Mutating a nanobody against a Natranaeroarchaeum DUF7344 protein

Target, a DUF7344 domain-containing protein or one domain of it: MGTHGRPASTERRSLTSGSGKRTSEIIRLLAPRRRQRLVAILEKRPATIDRHVVARTLVTEESDTNVPGSAAVQRVEIDLHHNHLPALDEAGVVQYDPERGTVQLRDTSQVKRVLAMVDRQRGYSSGL

Starting nanobody (VHH): QVQLQESGGGLVQAGGSLRLSCAASGTTSSIGEMGWYRQAPGKEREFVATIFRSGKALYADSVKGRFTISRDNAKNTVYLQMNSLKPEDTAVYYCAVRLRGGLSDMYWGQGTQVTVSS

Computed backbone of the complex, before any changes:
Amino acid sequence: MGTHGRPASTERRSLTSGSGKRTSEIIRLLAPRRRQRLVAILEKRPATIDRHVVARTLVTEESDTNVPGSAAVQRVEIDLHHNHLPALDEAGVVQYDPERGTVQLRDTSQVKRVLAMVDRQRGYSSGL
Amino acid sequence: QVQLQESGGGLVQAGGSLRLSCAASGTTSSIGEMGWYRQAPGKEREFVATIFRSGKALYADSVKGRFTISRDNAKNTVYLQMNSLKPEDTAVYYCAVRLRGGLSDMYWGQGTQVTVSS
């Protein structure tokens, strides 16, 4: 019987001067489907993007419409601001500036793991 | 730390108006967004409106078009103008602020009662 893996939590902290996330933490972080879609949107946008634009994109995808209503967009923008963007920022996945209303994926090995997890959870190839 | 003091609540008839104020004191140079939440009896606290230092505001659907949030950055004060009040707006209204750079740091006021009678 071989041994597999080792406790991951403490070594990640030493290497990054902050925290890396264990696989279980990444799974919990990505549990909301809106959060998975959010990360996928950011992957396609390497530059800083407005929270409002992300909200509009999410409404379009989630309701399969070309003309998202302003009320729906604001509901999603509120959800992003209070819930998803703070969680992703705290986890080191994005850089979120709530005052400017801007967000960008961080360029770290942890983000690469997050993106791989998003691909698995979406269930099919997007044509990479 | 930041201390918050709400004022302006009270009793008003449906269709009437109230203006809430919330003054922040203490370590106020780092205040970012300021906002209002409310809690009706037997319900969870819900978001009402928030305003960033830039003046950009976000509103809950239930109040959009009737309530207006504004702020005076020099006085570290946030206001909520509530027009066309309905009995469903009856709640304790809480002021809340978030420090810049600290996404998890939310400071809360003690609340002010708003009662809208039919």
């Amino acid at each position: 019987m071989g041994t597999h893996g080792r406790p991951a939590s403490t070594e990640r902290r030493s290497l990054t001067s902050g925290s890396g996330k264990r696989t279980s933490e990444i799974i919990r972080l990505l549990a909301p489907r809106r959060r998975q879609r959010l990360v996928a949107i950011l992957e396609k946008r390497p530059a800083t993007i407005d929270r409002h634009v992300v909200a509009r994109t999410l409404v379009t995808e989630e309701s399969d419409t070309n003309v998202p209503g302003s009320a729906a967009v604001q509901r999603v923008e509120i959800d992003l601001h209070h819930n998803h963007l703070p969680a992703l920022d705290e986890a080191g996945v994005v850089q979120y500036d709530p005052e400017r209303g801007t967000v960008q994926l961080r360029d770290t090995s942890q983000v690469k793991r997050v993106l791989a997890m998003v691909d698995r959870q979406r269930g099919y190839s997007s044509g990479l | 730390q930041v201390q918050l003091q709400e004022s302006g609540g009270g009793l008003v008839q449906a269709g009437g108006s109230l203006r809430l104020s919330c003054a922040a004191s203490g370590t106020t140079s780092s205040i970012g967004e300021m906002g209002w939440y409310r809690q009706a009896p037997g319900k969870e606290r819900e978001f009402v409106a928030t305003i960033f230092r830039s003046g950009k505001a976000l509103y809950a659907d239930s109040v959009k078009g009737r309530f207006t949030i504004s702020r005076d950055n020099a006085k570290n004060t946030v206001y909520l103008q509530m027009n066309s009040l309905k009995p469903e707006d009856t709640a304790v209204y809480y002021c809340a602020v978030r420090l810049r750079g600290g996404l998890s740091d939310m400071y809360w006021g003690q609340g002010t009662q708003v009662t809208v009678s039919s």

The site comprises the target's helical residues Arg51, His52, Ala71, Gln74, Arg75, Glu77, Ile78, His81, His82, Pro86 and Asp89, strand residue Tyr96, and loop residues Pro98 and Glu99. Numbering is sequential along each chain, with no antibody scheme. All structures are computed, and every verdict on binding is a prediction, not a measurement.

Each candidate is compared with the parent sequence, the best design so far. Mutations are always in the binder.

Would Gly32Gln/Phe52Ile disrupt binding to the target?

Prediction: Yes, severely. In the parent, Gly32 in CDR1 only grazes the target's Glu99, while Phe52 in CDR2 rests against its Arg51, His81, Pro98 and Glu99. The candidate has no reliable pose. Losing the ring may matter, but the two mutations cannot be separated.

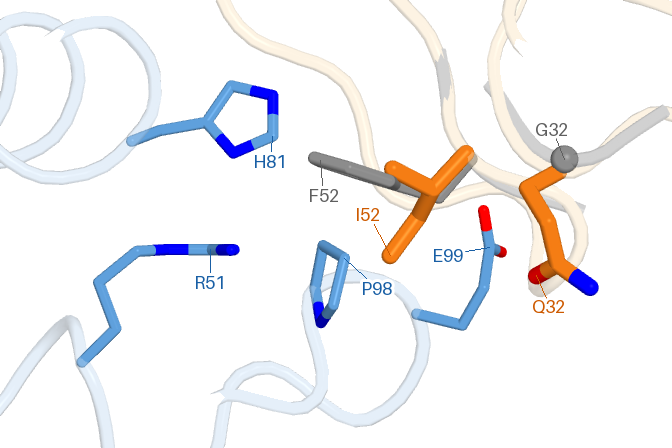
Gly32Gln/Phe52Ile overlaid on the parent's pose near target Arg51, His81, Pro98 and Glu99, with old side chains gray, new ones orange and target residues blue. Throughout, dashed lines are the polar contacts of just the one model drawn; the text goes by what most predictions agree on, which may be fewer bonds.

True or false: Phe52Tyr/Leu58Asn would cost the binder some of its binding.

Prediction: True, much of it is lost, and no dependable pose emerges. Tyrosine adds a hydroxyl to the ring, while polar asparagine replaces a CDR2 leucine that lies against the target's Gln74, Glu77 and Ile78. Either could upset the packing.

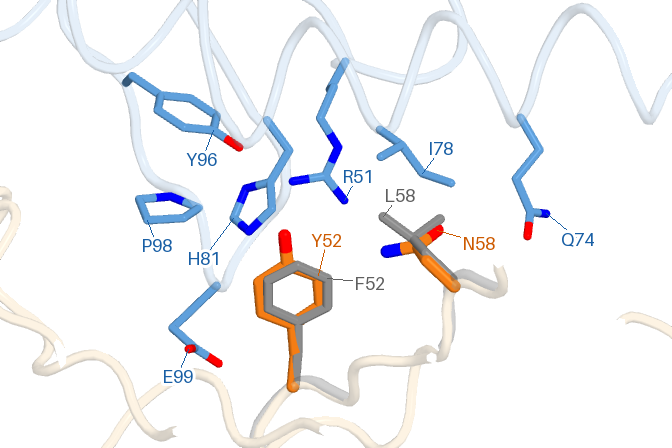
Phe52Tyr/Leu58Asn overlaid on the parent's pose near target Arg51, Gln74, Ile78 and His81.

Could Phe52Ala/Leu58Ile weaken the interaction?

Prediction: Yes, it likely weakens it greatly, leaving the binder's placement uncertain. Both positions stay nonpolar, but alanine removes the ring and isoleucine branches closer to the backbone. This suggests that hydrophobicity alone is not enough.

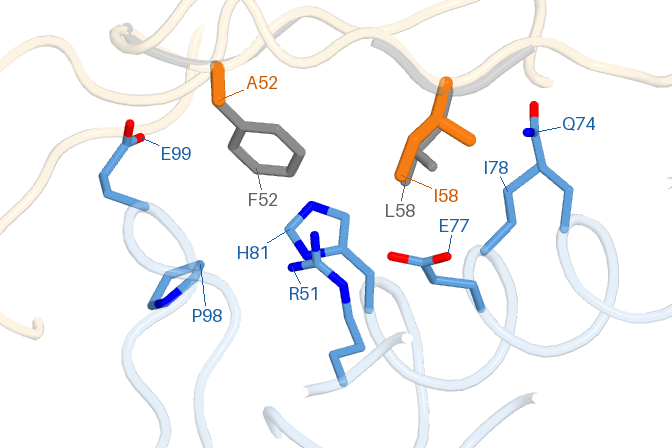
Phe52Ala/Leu58Ile overlaid on the parent's pose near target Arg51, Glu77, Ile78 and His81.

Is Tyr59Asn/Leu103Phe neutral as far as binding goes?

Prediction: No, it is detrimental. Asn59 in CDR2 keeps tyrosine's backbone hydrogen bond to the target's Gln74. In CDR3, Leu103 nestles against the target's Pro86, Asp89 and Tyr96, whereas the larger phenylalanine trades Pro86 for Pro98. Neither mutation can be singled out as the cause.

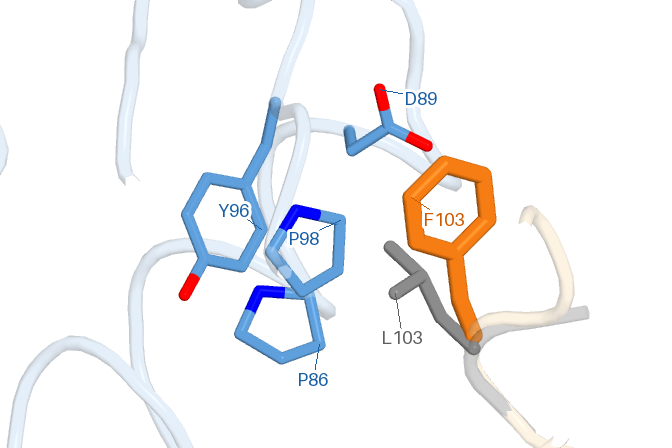
Leu103Phe beside target Pro86, Asp89, Tyr96 and Pro98.

How would binding shift if the binder took on Arg53Asn?

Prediction: It would likely weaken. Arg53 in CDR2 makes a backbone hydrogen bond to the target's Glu99, but asparagine holds no lasting contact. Since the bond involves the backbone, the side chain may act indirectly, through loop shape.

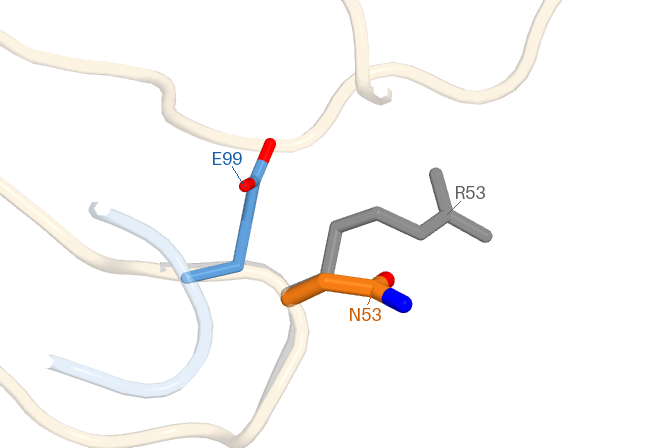
Arg53Asn beside target Glu99.

Consider Phe52Tyr alone. Does it raise, lower or preserve binding?

Prediction: It lowers it sharply, and the complex cannot be modelled with confidence. One added hydroxyl is thus enough, even with Leu58 intact. The space among the target's Arg51, His81, Pro98 and Glu99 may be too snug for it, or offer it no hydrogen-bond partner.

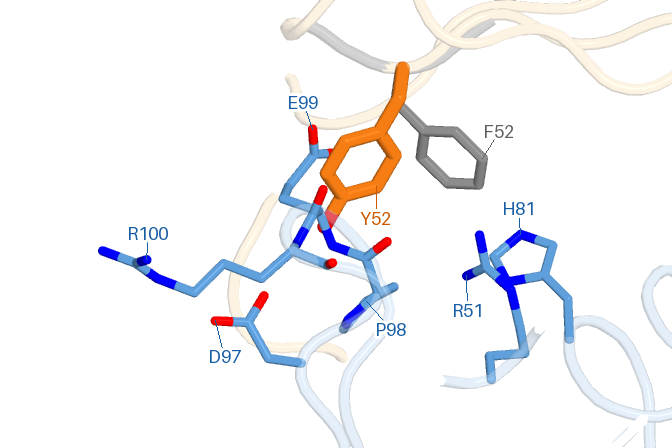
Phe52Tyr overlaid on the parent's pose near target Arg51, His81, Pro98 and Glu99.

Would Arg53Gly/Leu103Phe disrupt binding?

Prediction: No, binding looks about the same, and the parent stays. Glycine keeps the backbone bond to the target's Glu99, so that bond does not require arginine. Phe103 makes none of leucine's contacts steadily, while framework Tyr37 gains packing against the target's His82. Gains and losses may cancel.

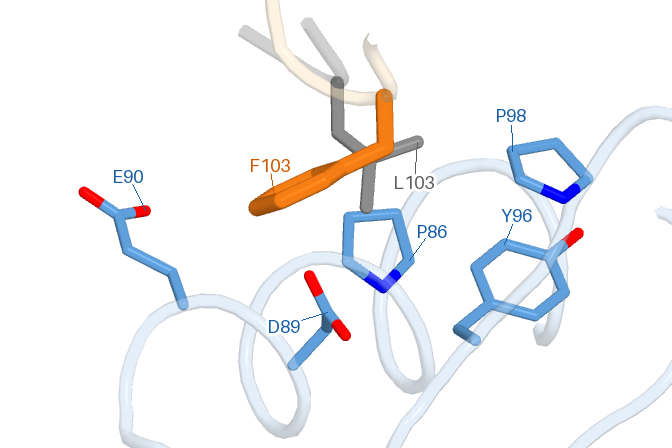
Leu103Phe with target Pro86, Asp89, Glu90, Tyr96 and Pro98.

True or false: Glu33Met would cost the binder some of its binding.

Prediction: True, the loss is large, with no trustworthy pose. Glu33 in CDR1 packs against and hydrogen-bonds to the target's His81, and makes a backbone bond to its Glu99. Methionine has similar length but no carboxylate, so the polar link to the histidine probably matters.

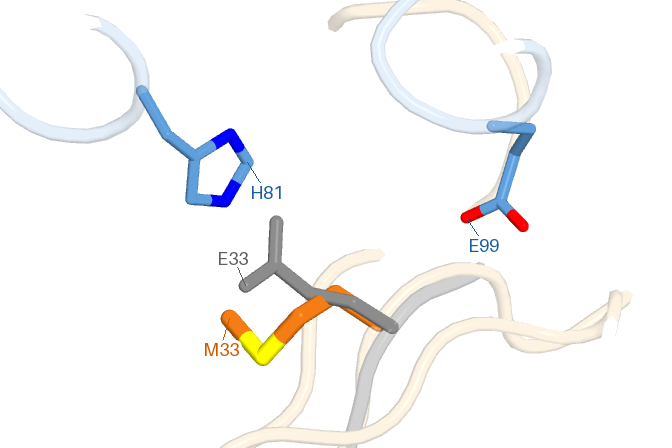
Glu33Met overlaid on the parent's pose near target His81 and Glu99.

Could Phe52Asp weaken the interaction?

Prediction: Yes, probably by a wide margin, and no clear pose results. The target's Arg51 might seem to invite an acid, but aspartate gives up the ring's broad surface and puts negative charge near the target's Glu99.

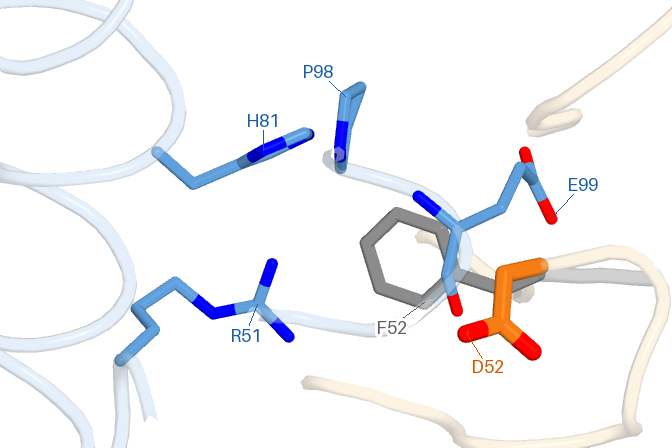
Phe52Asp overlaid on the parent's pose near target Arg51, His81, Pro98 and Glu99.

Is Tyr59Ile a neutral change for binding?

Prediction: No, it is beneficial, and this candidate becomes the parent. Tyrosine makes a backbone bond to the target's Gln74, whereas isoleucine merely brushes Gln74 and Ile78. The pose shifts: binder Leu58 gains packing on the target's His81, Glu33 loses its packing there, and Leu103 leaves the target's Pro86. The benefit may come from this reseating, since the new residue's own contacts do not explain it.

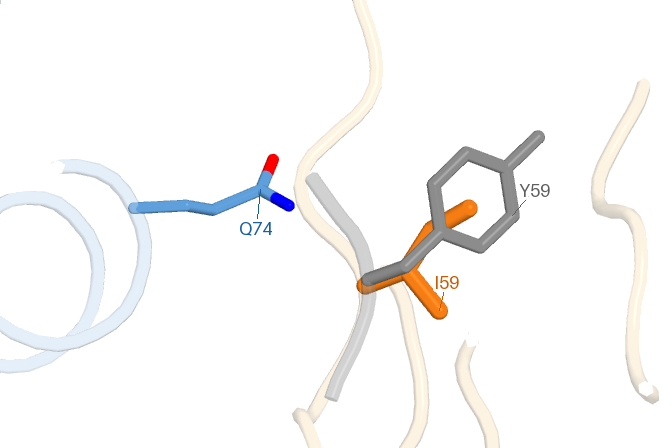
Tyr59Ile beside target Gln74.

How would binding shift with Gly32Arg?

Prediction: It would likely weaken greatly. Glycine skims the target's Glu99; arginine skims its Pro98 instead, and the pose moves. Binder Ser54 and Lys56 gain hydrogen bonds to the target's Glu99, and binder Arg98 gains one to its His82. However, the backbone bonds from Glu33 and Arg53 to Glu99 disappear, as does Lys56's salt bridge to the target's Glu77. The new bonds apparently cannot replace the old arrangement.

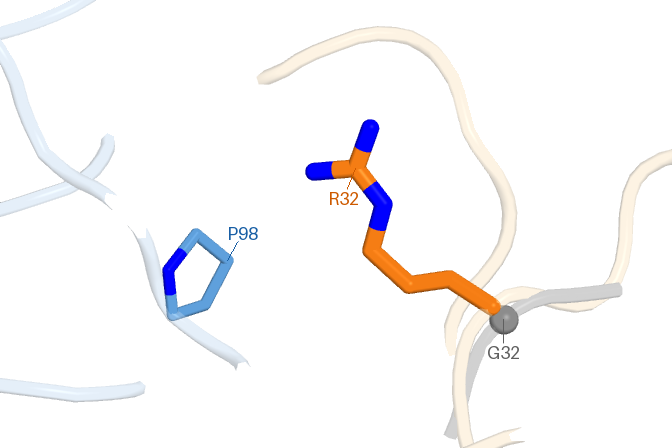
Gly32Arg near target Pro98, with the parent overlaid on the new pose.

Consider Ser29Phe/Arg53Ser. Does it raise, lower or preserve binding?

Prediction: It raises it, and both mutations join Ile59 in the parent. Position 29 in CDR1 has no stable target contact before or after. Ser53 keeps the backbone bond to the target's Glu99 and adds another hydrogen bond to it, as suits a small hydroxyl beside a carboxylate. Leu103 also regains the target's Pro86. Serine is the plausible contributor, but it is not tested alone.

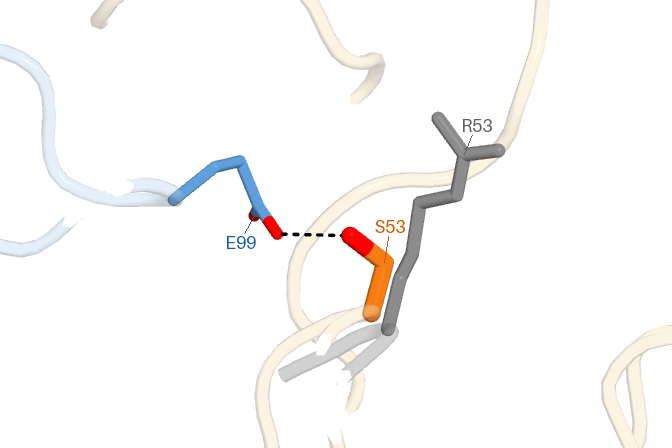
Arg53Ser beside target Glu99.

Would Phe52Leu/Ser54Tyr disrupt binding?

Prediction: Yes, badly, and no convincing pose remains. Leucine lacks the flat ring that lies against the target's His81 and Pro98, while tyrosine adds bulk in CDR2 where serine scarcely reaches the target's Glu99. Either or both could be responsible.

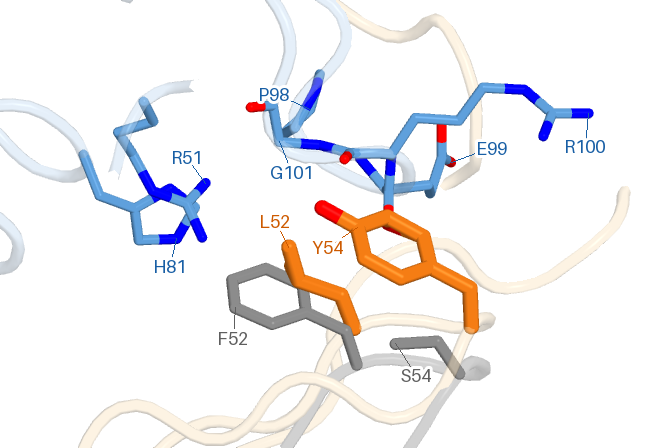
Phe52Leu/Ser54Tyr near target Arg51, His81, Pro98 and Glu99.

True or false: Ile59Val would cost the binder some of its binding.

Prediction: False; binding is roughly retained, though the parent keeps isoleucine. In the current parent, Ile59 makes a backbone bond to the target's Gln74, and valine does likewise. Binder Tyr37 gains packing on the target's His82. Isoleucine's extra carbon seems dispensable.

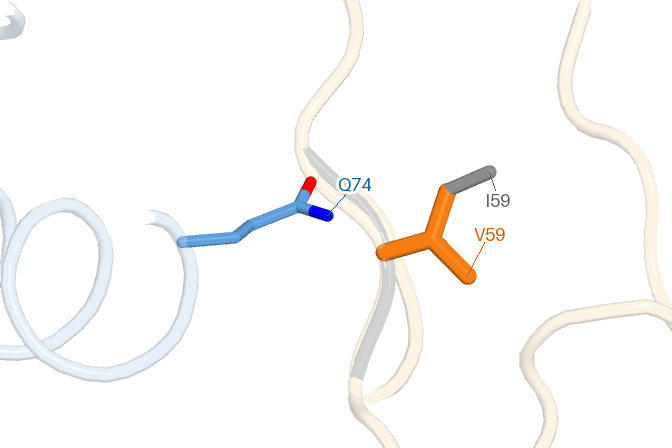
Ile59Val beside target Gln74, with the parent overlaid on the new pose.

Could Ser54His weaken the interaction?

Prediction: Unlikely; it should stay similar, and the parent is unchanged. Histidine, like serine, only just meets the target's Glu99, and binder Tyr37 again picks up packing on its His82. This peripheral position appears to have room for a ring.

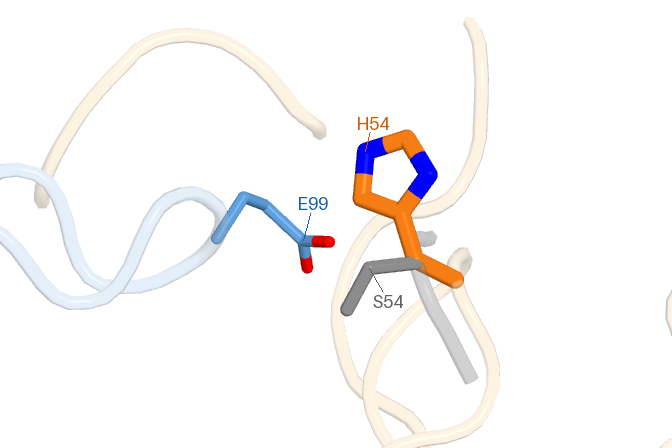
Ser54His beside target Glu99.

Is Glu33Asp neutral as far as binding goes?

Prediction: No, it is strongly detrimental, with no reliable pose. Glutamate hydrogen-bonds to the target's His81 and makes a backbone bond to its Glu99. Aspartate keeps the charge but is one carbon shorter. Together with the methionine result, this suggests that both reach and a carboxylate are needed.

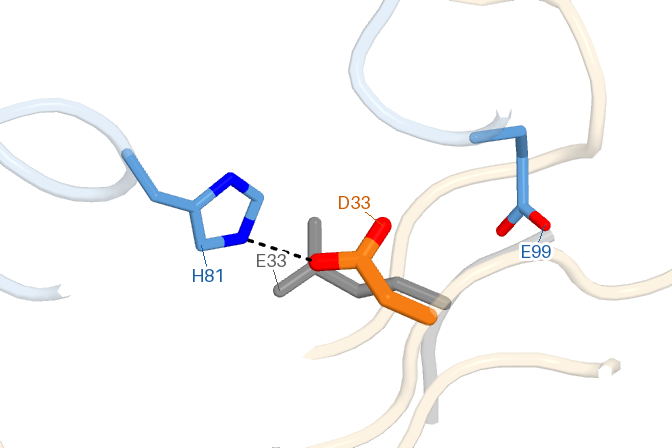
Glu33Asp near target His81 and Glu99.

How would binding shift if the binder took on Phe52Arg?

Prediction: It would likely weaken drastically, leaving the pose unresolved. Arginine could in principle pair with the target's Glu99, but it replaces a rigid, nonpolar ring with a flexible cation beside the target's Arg51.

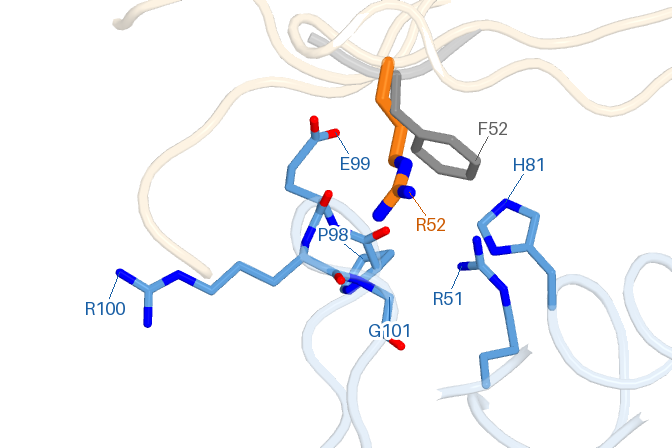
Phe52Arg overlaid on the parent's pose near target Arg51, His81, Pro98 and Glu99.

The best design overall carries Ser29Phe/Arg53Ser/Tyr59Ile. It is predicted to bind far better than the starting nanobody, although its modelled interface is only moderately confident.

Final sequence: QVQLQESGGGLVQAGGSLRLSCAASGTTFSIGEMGWYRQAPGKEREFVATIFSSGKALIADSVKGRFTISRDNAKNTVYLQMNSLKPEDTAVYYCAVRLRGGLSDMYWGQGTQVTVSS

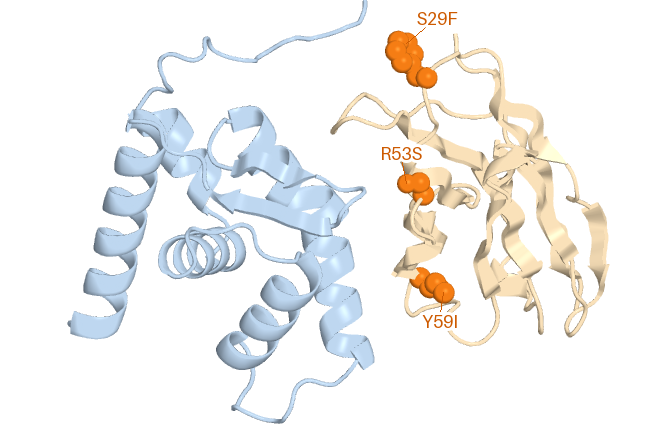
The final complex, with the target pale blue, the binder pale orange and side chains that differ from the start as orange spheres.

The predictions favor a binder that presents Phe52 to the target's Arg51, His81, Pro98 and Glu99, and Glu33 to its His81. They favor small residues beside the target's Glu99, with glycine at 32 and, tested only alongside Phe29, serine at 53. Position 59 does well with isoleucine or valine, and 54 accepts serine or histidine.

The final model also sets Leu58 against the target's Gln74, Glu77, Ile78 and His81, and Leu103 against its Pro86, Asp89, Tyr96 and Pro98, though neither leucine is mutated alone. Untested support comes from Tyr37 bonding to the target's His82, Phe47 covering its Ile78 and His82, and salt bridges from Lys56 to its Glu77 and Asp61 to its Arg75.

The predictions argue against arginine at 32, asparagine at 53 and, above all, replacing Phe52 or Glu33, even with close relatives such as tyrosine or aspartate.